Client: The site on this DUF3168 domain-containing protein from Phycisphaerales mixes exposed hydrophobic side chains with acidic ones. How does a 69-residue helical minibinder accommodate both?

The target is: MSAVVVRLANAVAAALNSEPLAPGLVAVREYMPLFDLGKIGADAQVIVSPGGLVVTPVSRSHAHFDFSVEISVQRRVSHEDTDQIDAMFGLVERIEDRLRQKELDSMPEAQWIGSEHEPFMPVEHLERMSVFTAVMTITYRVRRQTG

The starting binder is: MSELARAEMARQVAFSRFQAQAEHIVRRIGRLGPRELRADLEALEFLYERFQRKLKAFQEAAEEERRRR

This is the structural model for those sequences.
């Protein structure tokens, strides 16, 4: 039996893989996303990782359990290739659109309640590394009972 | 209250990611060439900046919560 946040990360990855986000692109679930920028290649990489948990009591027998999942999107691109950079912004938008206010088929008890995007890497960083990186945090409220 | 708790979660997660990356670099440092090390340090810098943004947001949420009391 997997922890709730792990089941959530799996459900999110499954939702992202329900239809291709891009040709051949498969979202992969990882426990701890480690950035090996030297290993990022010409194909986009989408990693889904468990985040954290906040528990907020509502009553003596009820609480809100808010779990977060992180999604990283990375691809080797030249900072001068504005078409590819634009395509990566489009991919990030498609990921968020697929999850926003949608039920997760494999975990219907999880309710999407918000998303947050990190600022994209500064242009200087992209110039030095030739790797586009975007990180999103998606928060789900999972129905559970206390007491 | 929920805003402060969410900001604290974000800060903790961001620190955890930064710490994990730092440990990952240290574990491999004897096997990394100069280009690989530079790339990993750039990733570490990105994660540090992310942590700093979440820390600032948490501090602001904590100040706002204190003013309301």
């Amino acid at each position: 039996m997997s922890a709730v946040v792990v089941r959530l990360a799996n459900a999110v990855a499954a939702a992202l893989n329900s239809e291709p986000l891009a040709p051949g692109l498969v979202a992969v679930r990882e426990y701890m996303p480690l950035f090996d920028l030297g290993k990022i290649g010409a194909d986009a990489q989408v990693i889904v990782s468990p985040g954290g948990l906040v528990v907020t009591p509502v009553s003596r027998s009820h609480a809100h359990f808010d779990f977060s999942v992180e999604i990283s999107v990375q691809r080797r691109v030249s900072h001068e290739d504005t078409d590819q950079i634009d395509a990566m912004f489009g991919l990030v938008e498609r990921i968020e659109d697929r999850l926003r206010q949608k039920e997760l088929d494999s975990m219907p008890e999880a309710q999407w309640i918000g998303s947050e995007h990190e600022p994209f890497m500064p242009v200087e960083h992209l110039e030095r590394m030739s790797v586009f990186t975007a990180v999103m945090t998606i928060t789900y409220r999972v129905r559970r009972q206390t007491g | 209250m929920s805003e402060l708790a969410r900001a604290e979660m974000a800060r903790q997660v961001a620190f955890s990611r930064f710490q994990a990356q730092a440990e990952h670099i240290v574990r491999r440092i004897g096997r990394l060439g100069p280009r690989e090390l530079r790339a990993d340090l750039e990733a570490l810098e990105f994660l540090y900046e992310r942590f700093q943004r979440k820390l600032k947001a948490f501090q602001e949420a904590a100040e706002e919560e204190r003013r309301r009391r």

Consultant: Its first helix lies along the target's Gly51 to Val54 strand and Met32 to Asp36 loop. Its second runs from the helix bearing His125 to Glu116 and Glu118. All structures and outcomes here are model predictions, plausible but not verified by measurement.

Client: Call the best design so far the template. In the first trial, is Q21Y/E42L expected to enhance or reduce affinity?

Consultant: Expected to do neither, so the template stays. Binder Tyr21 still rests against target Phe35, but without glutamine's hydrogen bond to its backbone. Leu42 trades a salt bridge with target Arg128 for packing. Gains and losses may cancel.

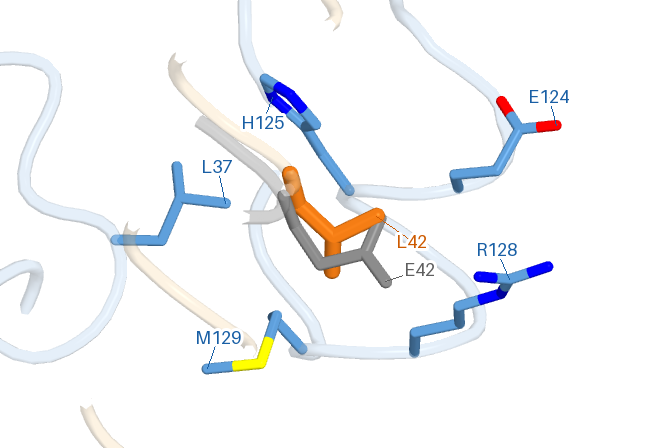
E42L near target His125, Arg128 and Met129, with the old side chain gray, the new one orange and target residues blue. Only one of the repeated predictions is pictured each time, with dashes for its possible hydrogen bonds; a bond that most other predictions lack is treated as absent in the text.

Client: Is the V13N variant a poorer binder than the template?

Consultant: Yes, it is predicted to be poorer. In the first helix, Val13 sits against target Gly51, whereas asparagine only grazes the strand. Binder Arg17 also loses its hydrogen bond to the target's Pro50 backbone. The flat glycine surface seems to suit a nonpolar partner.

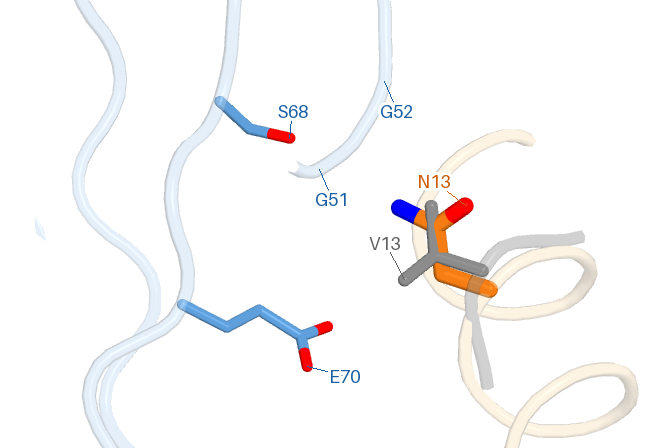
V13N beside target Gly51, Gly52, Ser68 and Glu70.

Client: What happens to binding with R50H?

Consultant: It probably deteriorates sharply. From the second helix, Arg50 forms salt bridges with target Glu70 and Glu118. Histidine is shorter and mostly neutral, and the model finds no reliable placement for this variant.

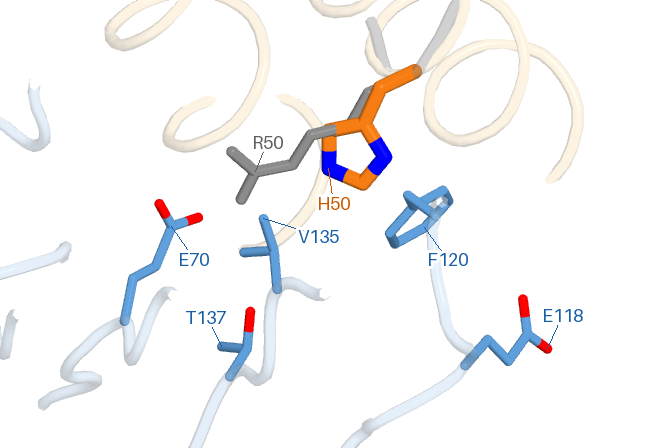
R50H with target Glu70 and Glu118.

Client: Is binding lost with R50N?

Consultant: Yes, predicted binding declines steeply, again without a dependable pose. Asparagine can hydrogen-bond, but both replacements suggest that these glutamates need arginine's reach and charge.

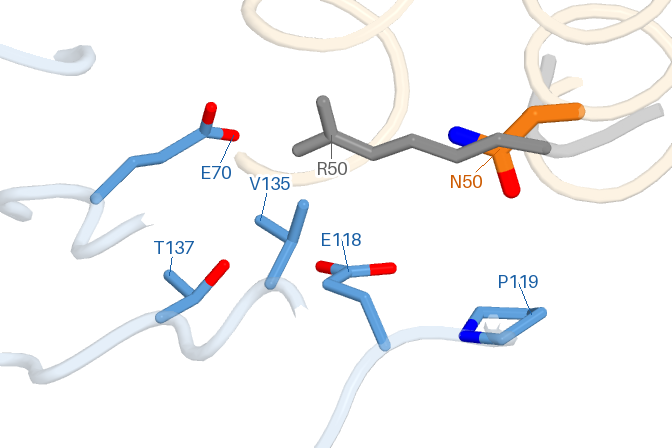
R50N near target Glu70, Glu118 and Pro119.

Client: How does E42H change affinity?

Consultant: It probably leaves it about unchanged, and the template stands. Histidine hydrogen-bonds to target Arg128 in place of the salt bridge and still touches Met129. A negative charge seems dispensable here.

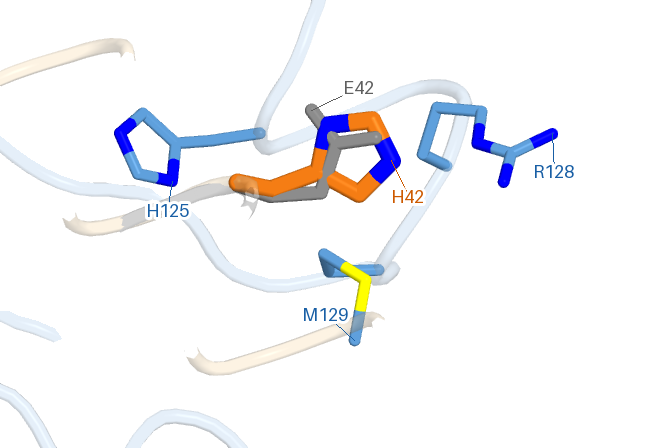
E42H facing target His125, Arg128 and Met129.

Client: Should F46Q strengthen or weaken binding?

Consultant: It is expected to weaken it. Phe46, midway along the second helix, packs against target Phe35, Met121, Thr133 and Val135. Glutamine keeps only Met121 and adds Phe120, probably covering this largely nonpolar patch poorly.

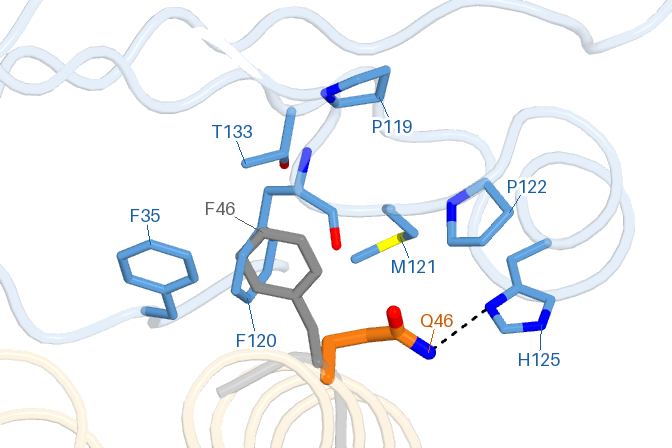
F46Q among target Phe35, Phe120, Met121 and Thr133.

Client: Does the K54Y variant bind less well than the template?

Consultant: Yes, far less well in the prediction, with no trustworthy pose. Lys54, further along that helix, pairs with target Glu116 and Glu118, and neutral tyrosine cannot supply those salt bridges.

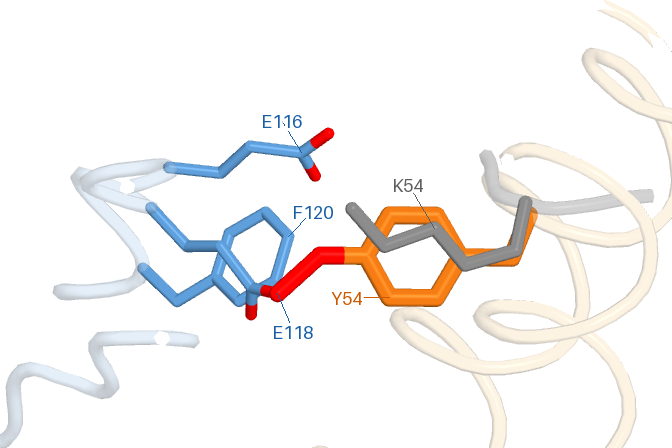
K54Y beside target Glu116 and Glu118.

Client: What happens when the binder carries R6H/E45K?

Consultant: Binding probably improves, and this becomes the template. Early in the first helix, Arg6 has no stable contact, while His6 packs against target Val54 and Asp66 and hydrogen-bonds to the latter. Position 45 goes from brushing target Arg128 to brushing His125. The histidine offers the more visible explanation, but neither replacement is tested alone.

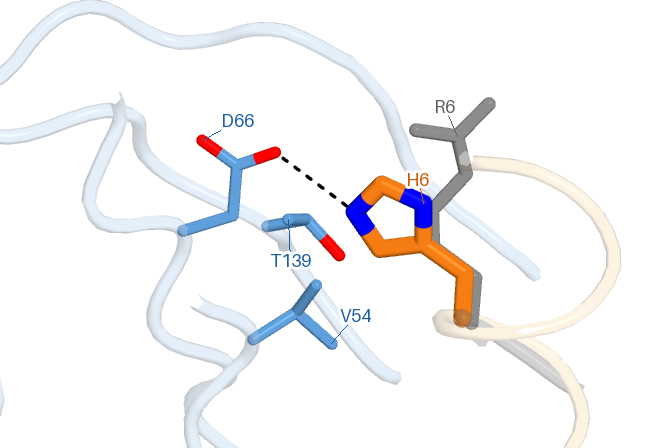
R6H near target Val54 and Asp66.

Client: Is binding lost with E42L on this template?

Consultant: No, a gain is predicted, and Leu42 is carried forward. It gives up the salt bridge to target Arg128 but lies against Glu124, Arg128 and Met129, with a backbone hydrogen bond to His125. Even charged side chains have hydrocarbon stems that leucine can cover. The level result in the first trial may reflect Q21Y or the different template.

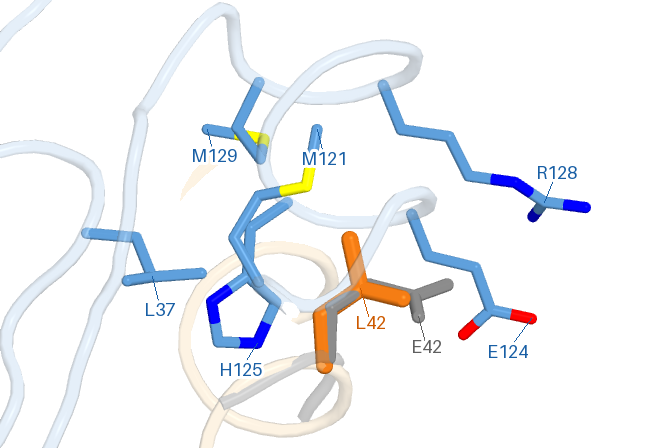
E42L against target Glu124, His125, Arg128 and Met129.

Client: How does A43Q affect affinity?

Consultant: It probably lowers it. Binder Ala43 fits against target Leu37, while glutamine only skims its surroundings. Binder Gln21, His24 and Phe46 also lose contacts with the target's Leu34 and Phe35, suggesting that the extra bulk disturbs the fit along that loop.

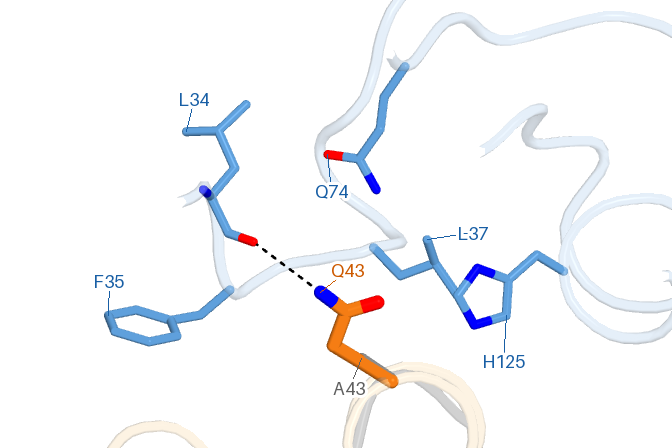
A43Q near target Leu34, Phe35 and Leu37.

Client: Is H24M/L42T expected to be affinity-enhancing or affinity-reducing?

Consultant: Expected to be reducing. Binder Met24 keeps histidine's contact with target Leu34 but not its hydrogen bond to Asp36. The smaller Thr42 touches target Leu37 and Glu124, leaving His125, Arg128 and Met129. Either loss could be responsible.

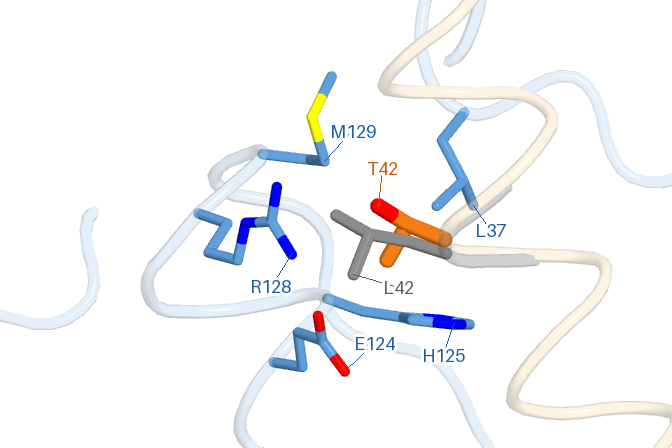
L42T with target Leu37, Glu124, Arg128 and Met129.

Client: Is the F46I variant a poorer binder?

Consultant: Yes, much poorer, by the model. In this template Phe46 touches target Phe35, Pro122, His125 and Val135, while isoleucine packs only against Met121. Binder Ala39 and Leu42 also lose contacts with the target helix. Hydrophobicity alone appears insufficient.

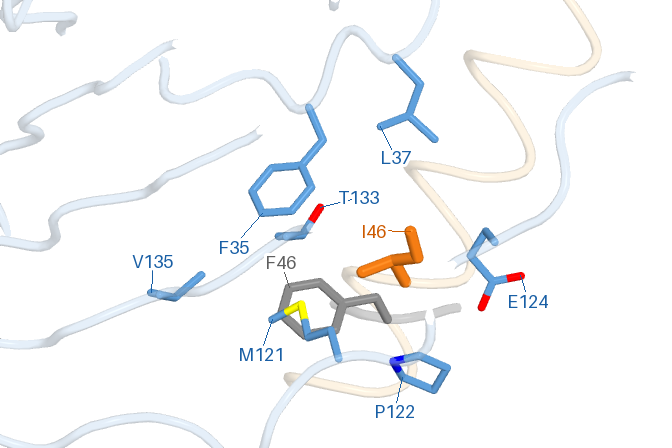
F46I among target Phe35, Met121, Pro122 and Val135.

Client: What does K54Y do to binding on the current template?

Consultant: It probably deteriorates. Tyrosine makes only glancing contact with target Thr137, and the salt bridges to Glu116 and Glu118 disappear. The drop is milder than before, but both trials point to a need for positive charge.

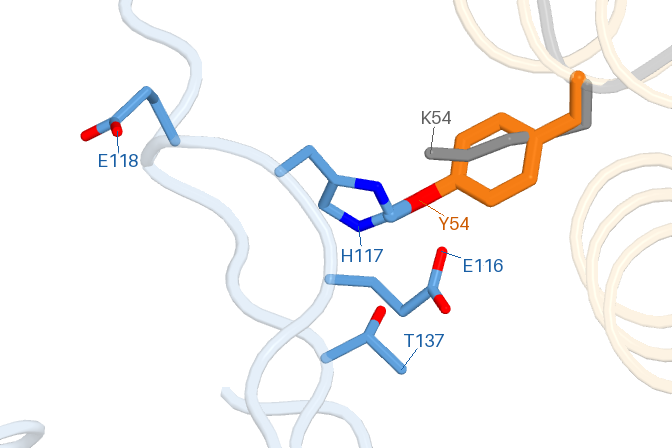
K54Y near target Glu116, Glu118 and Thr137.

Client: Is binding lost with F46L?

Consultant: Yes, computed binding declines. Leucine retains target Pro122 and His125 but misses Phe35 and Val135. Taken with glutamine and isoleucine, this suggests that the broad aromatic ring is what spans the patch.

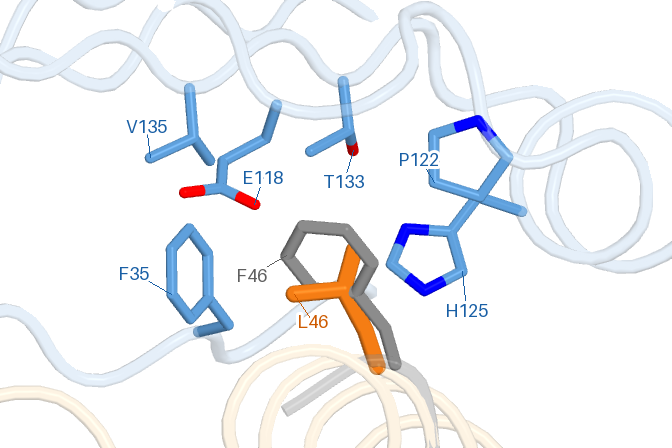
F46L with target Phe35, Pro122, His125 and Val135.

Client: How does M1S change affinity?

Consultant: It probably raises it, so Ser1 joins the template. Neither residue at the binder's N-terminus touches the target consistently, so the contacts don't explain the gain.

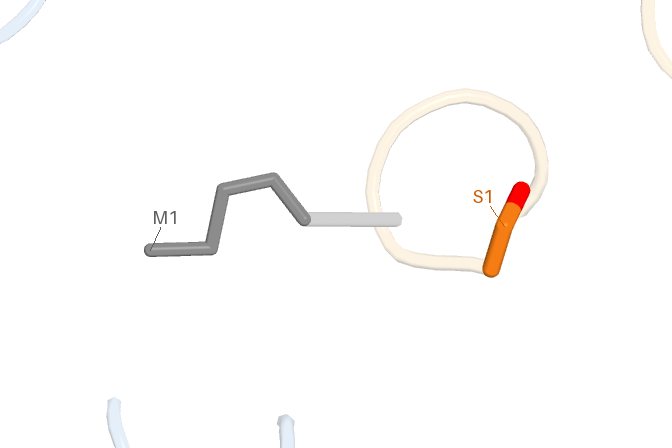
M1S, with the old binder overlaid on the new pose and no target residue near enough to draw.

Client: Would H24M/F46L enhance or reduce affinity?

Consultant: A large reduction is expected. Binder Met24 leaves target Leu34 and only brushes Phe35, while Leu46 keeps just a faint touch on Pro122. The drop exceeds that for F46L alone, hinting that H24M adds to it, though the template has also changed.

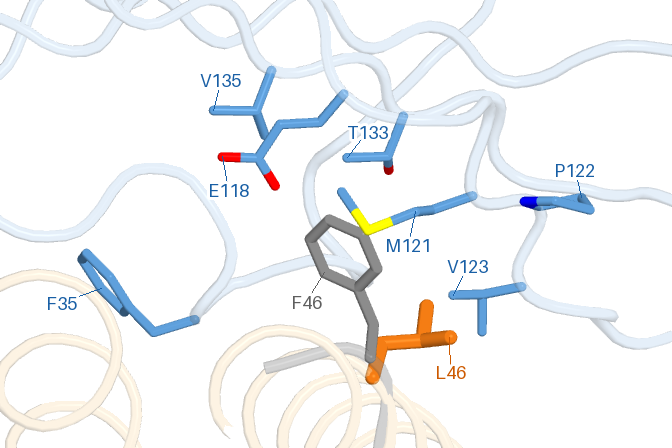
F46L near target Phe35, Pro122 and Val135.

Client: Is the A39W variant weaker than the template?

Consultant: Yes, it is predicted to be far weaker. Near the start of the second helix, Ala39 sits against target Met129. Tryptophan keeps that contact and adds Gly38, so lost contacts don't account for the result. The ring may be too bulky here.

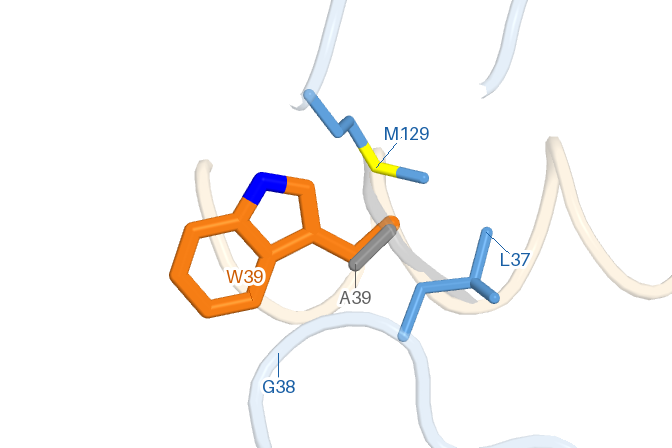
A39W beside target Leu37, Gly38 and Met129.

Client: What happens to binding with R17Y?

Consultant: It probably deteriorates greatly. Tyrosine packs against target Met32, Pro33 and Glu70, but loses arginine's salt bridge to Glu70 and hydrogen bond to the Pro50 backbone. Binder Gln21 and Phe46 also stop packing against target Phe35. New packing apparently cannot make up for these losses.

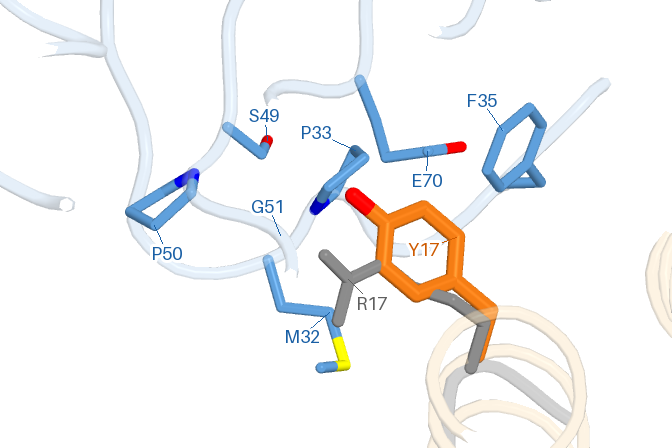
R17Y among target Met32, Pro33, Pro50 and Glu70.

Client: Which design is best overall?

Consultant: The one carrying M1S/R6H/E42L/E45K. It is predicted to bind far better than the start, with a confidently modelled interface in which binder Lys45 forms a salt bridge with target Glu124.

Its sequence is: SSELAHAEMARQVAFSRFQAQAEHIVRRIGRLGPRELRADLLALKFLYERFQRKLKAFQEAAEEERRRR

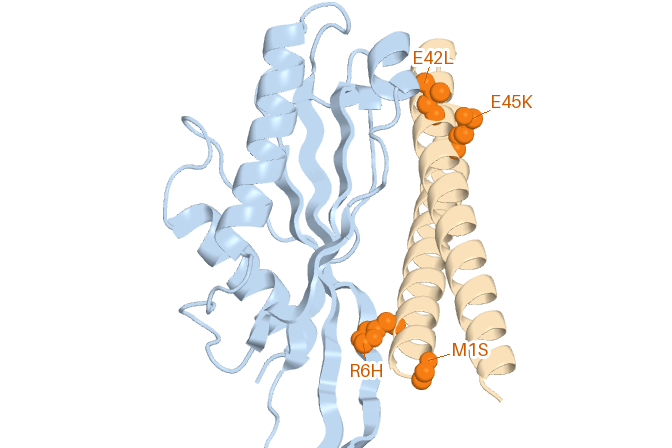
The final complex, with the target pale blue, the binder pale orange and side chains that differ from the start as orange spheres.

Client: What does this target want from a binder?

Consultant: The predictions favor long, positively charged side chains at binder positions 17, 50 and 54, facing the target's Glu70, Glu116 and Glu118. They favor phenylalanine at 46 to span the patch from target Phe35 to Val135, and leucine at 42 against the target helix. Close approaches suit compact nonpolar residues: valine at 13 and alanine at 39 and 43. His6 and Lys45 are favored as a pair, and Ser1 for reasons that remain unclear.

They argue against neutralizing those three basic positions, replacing the ring at 46 with a smaller side chain, making 13 polar, or adding bulk at 39 and 43.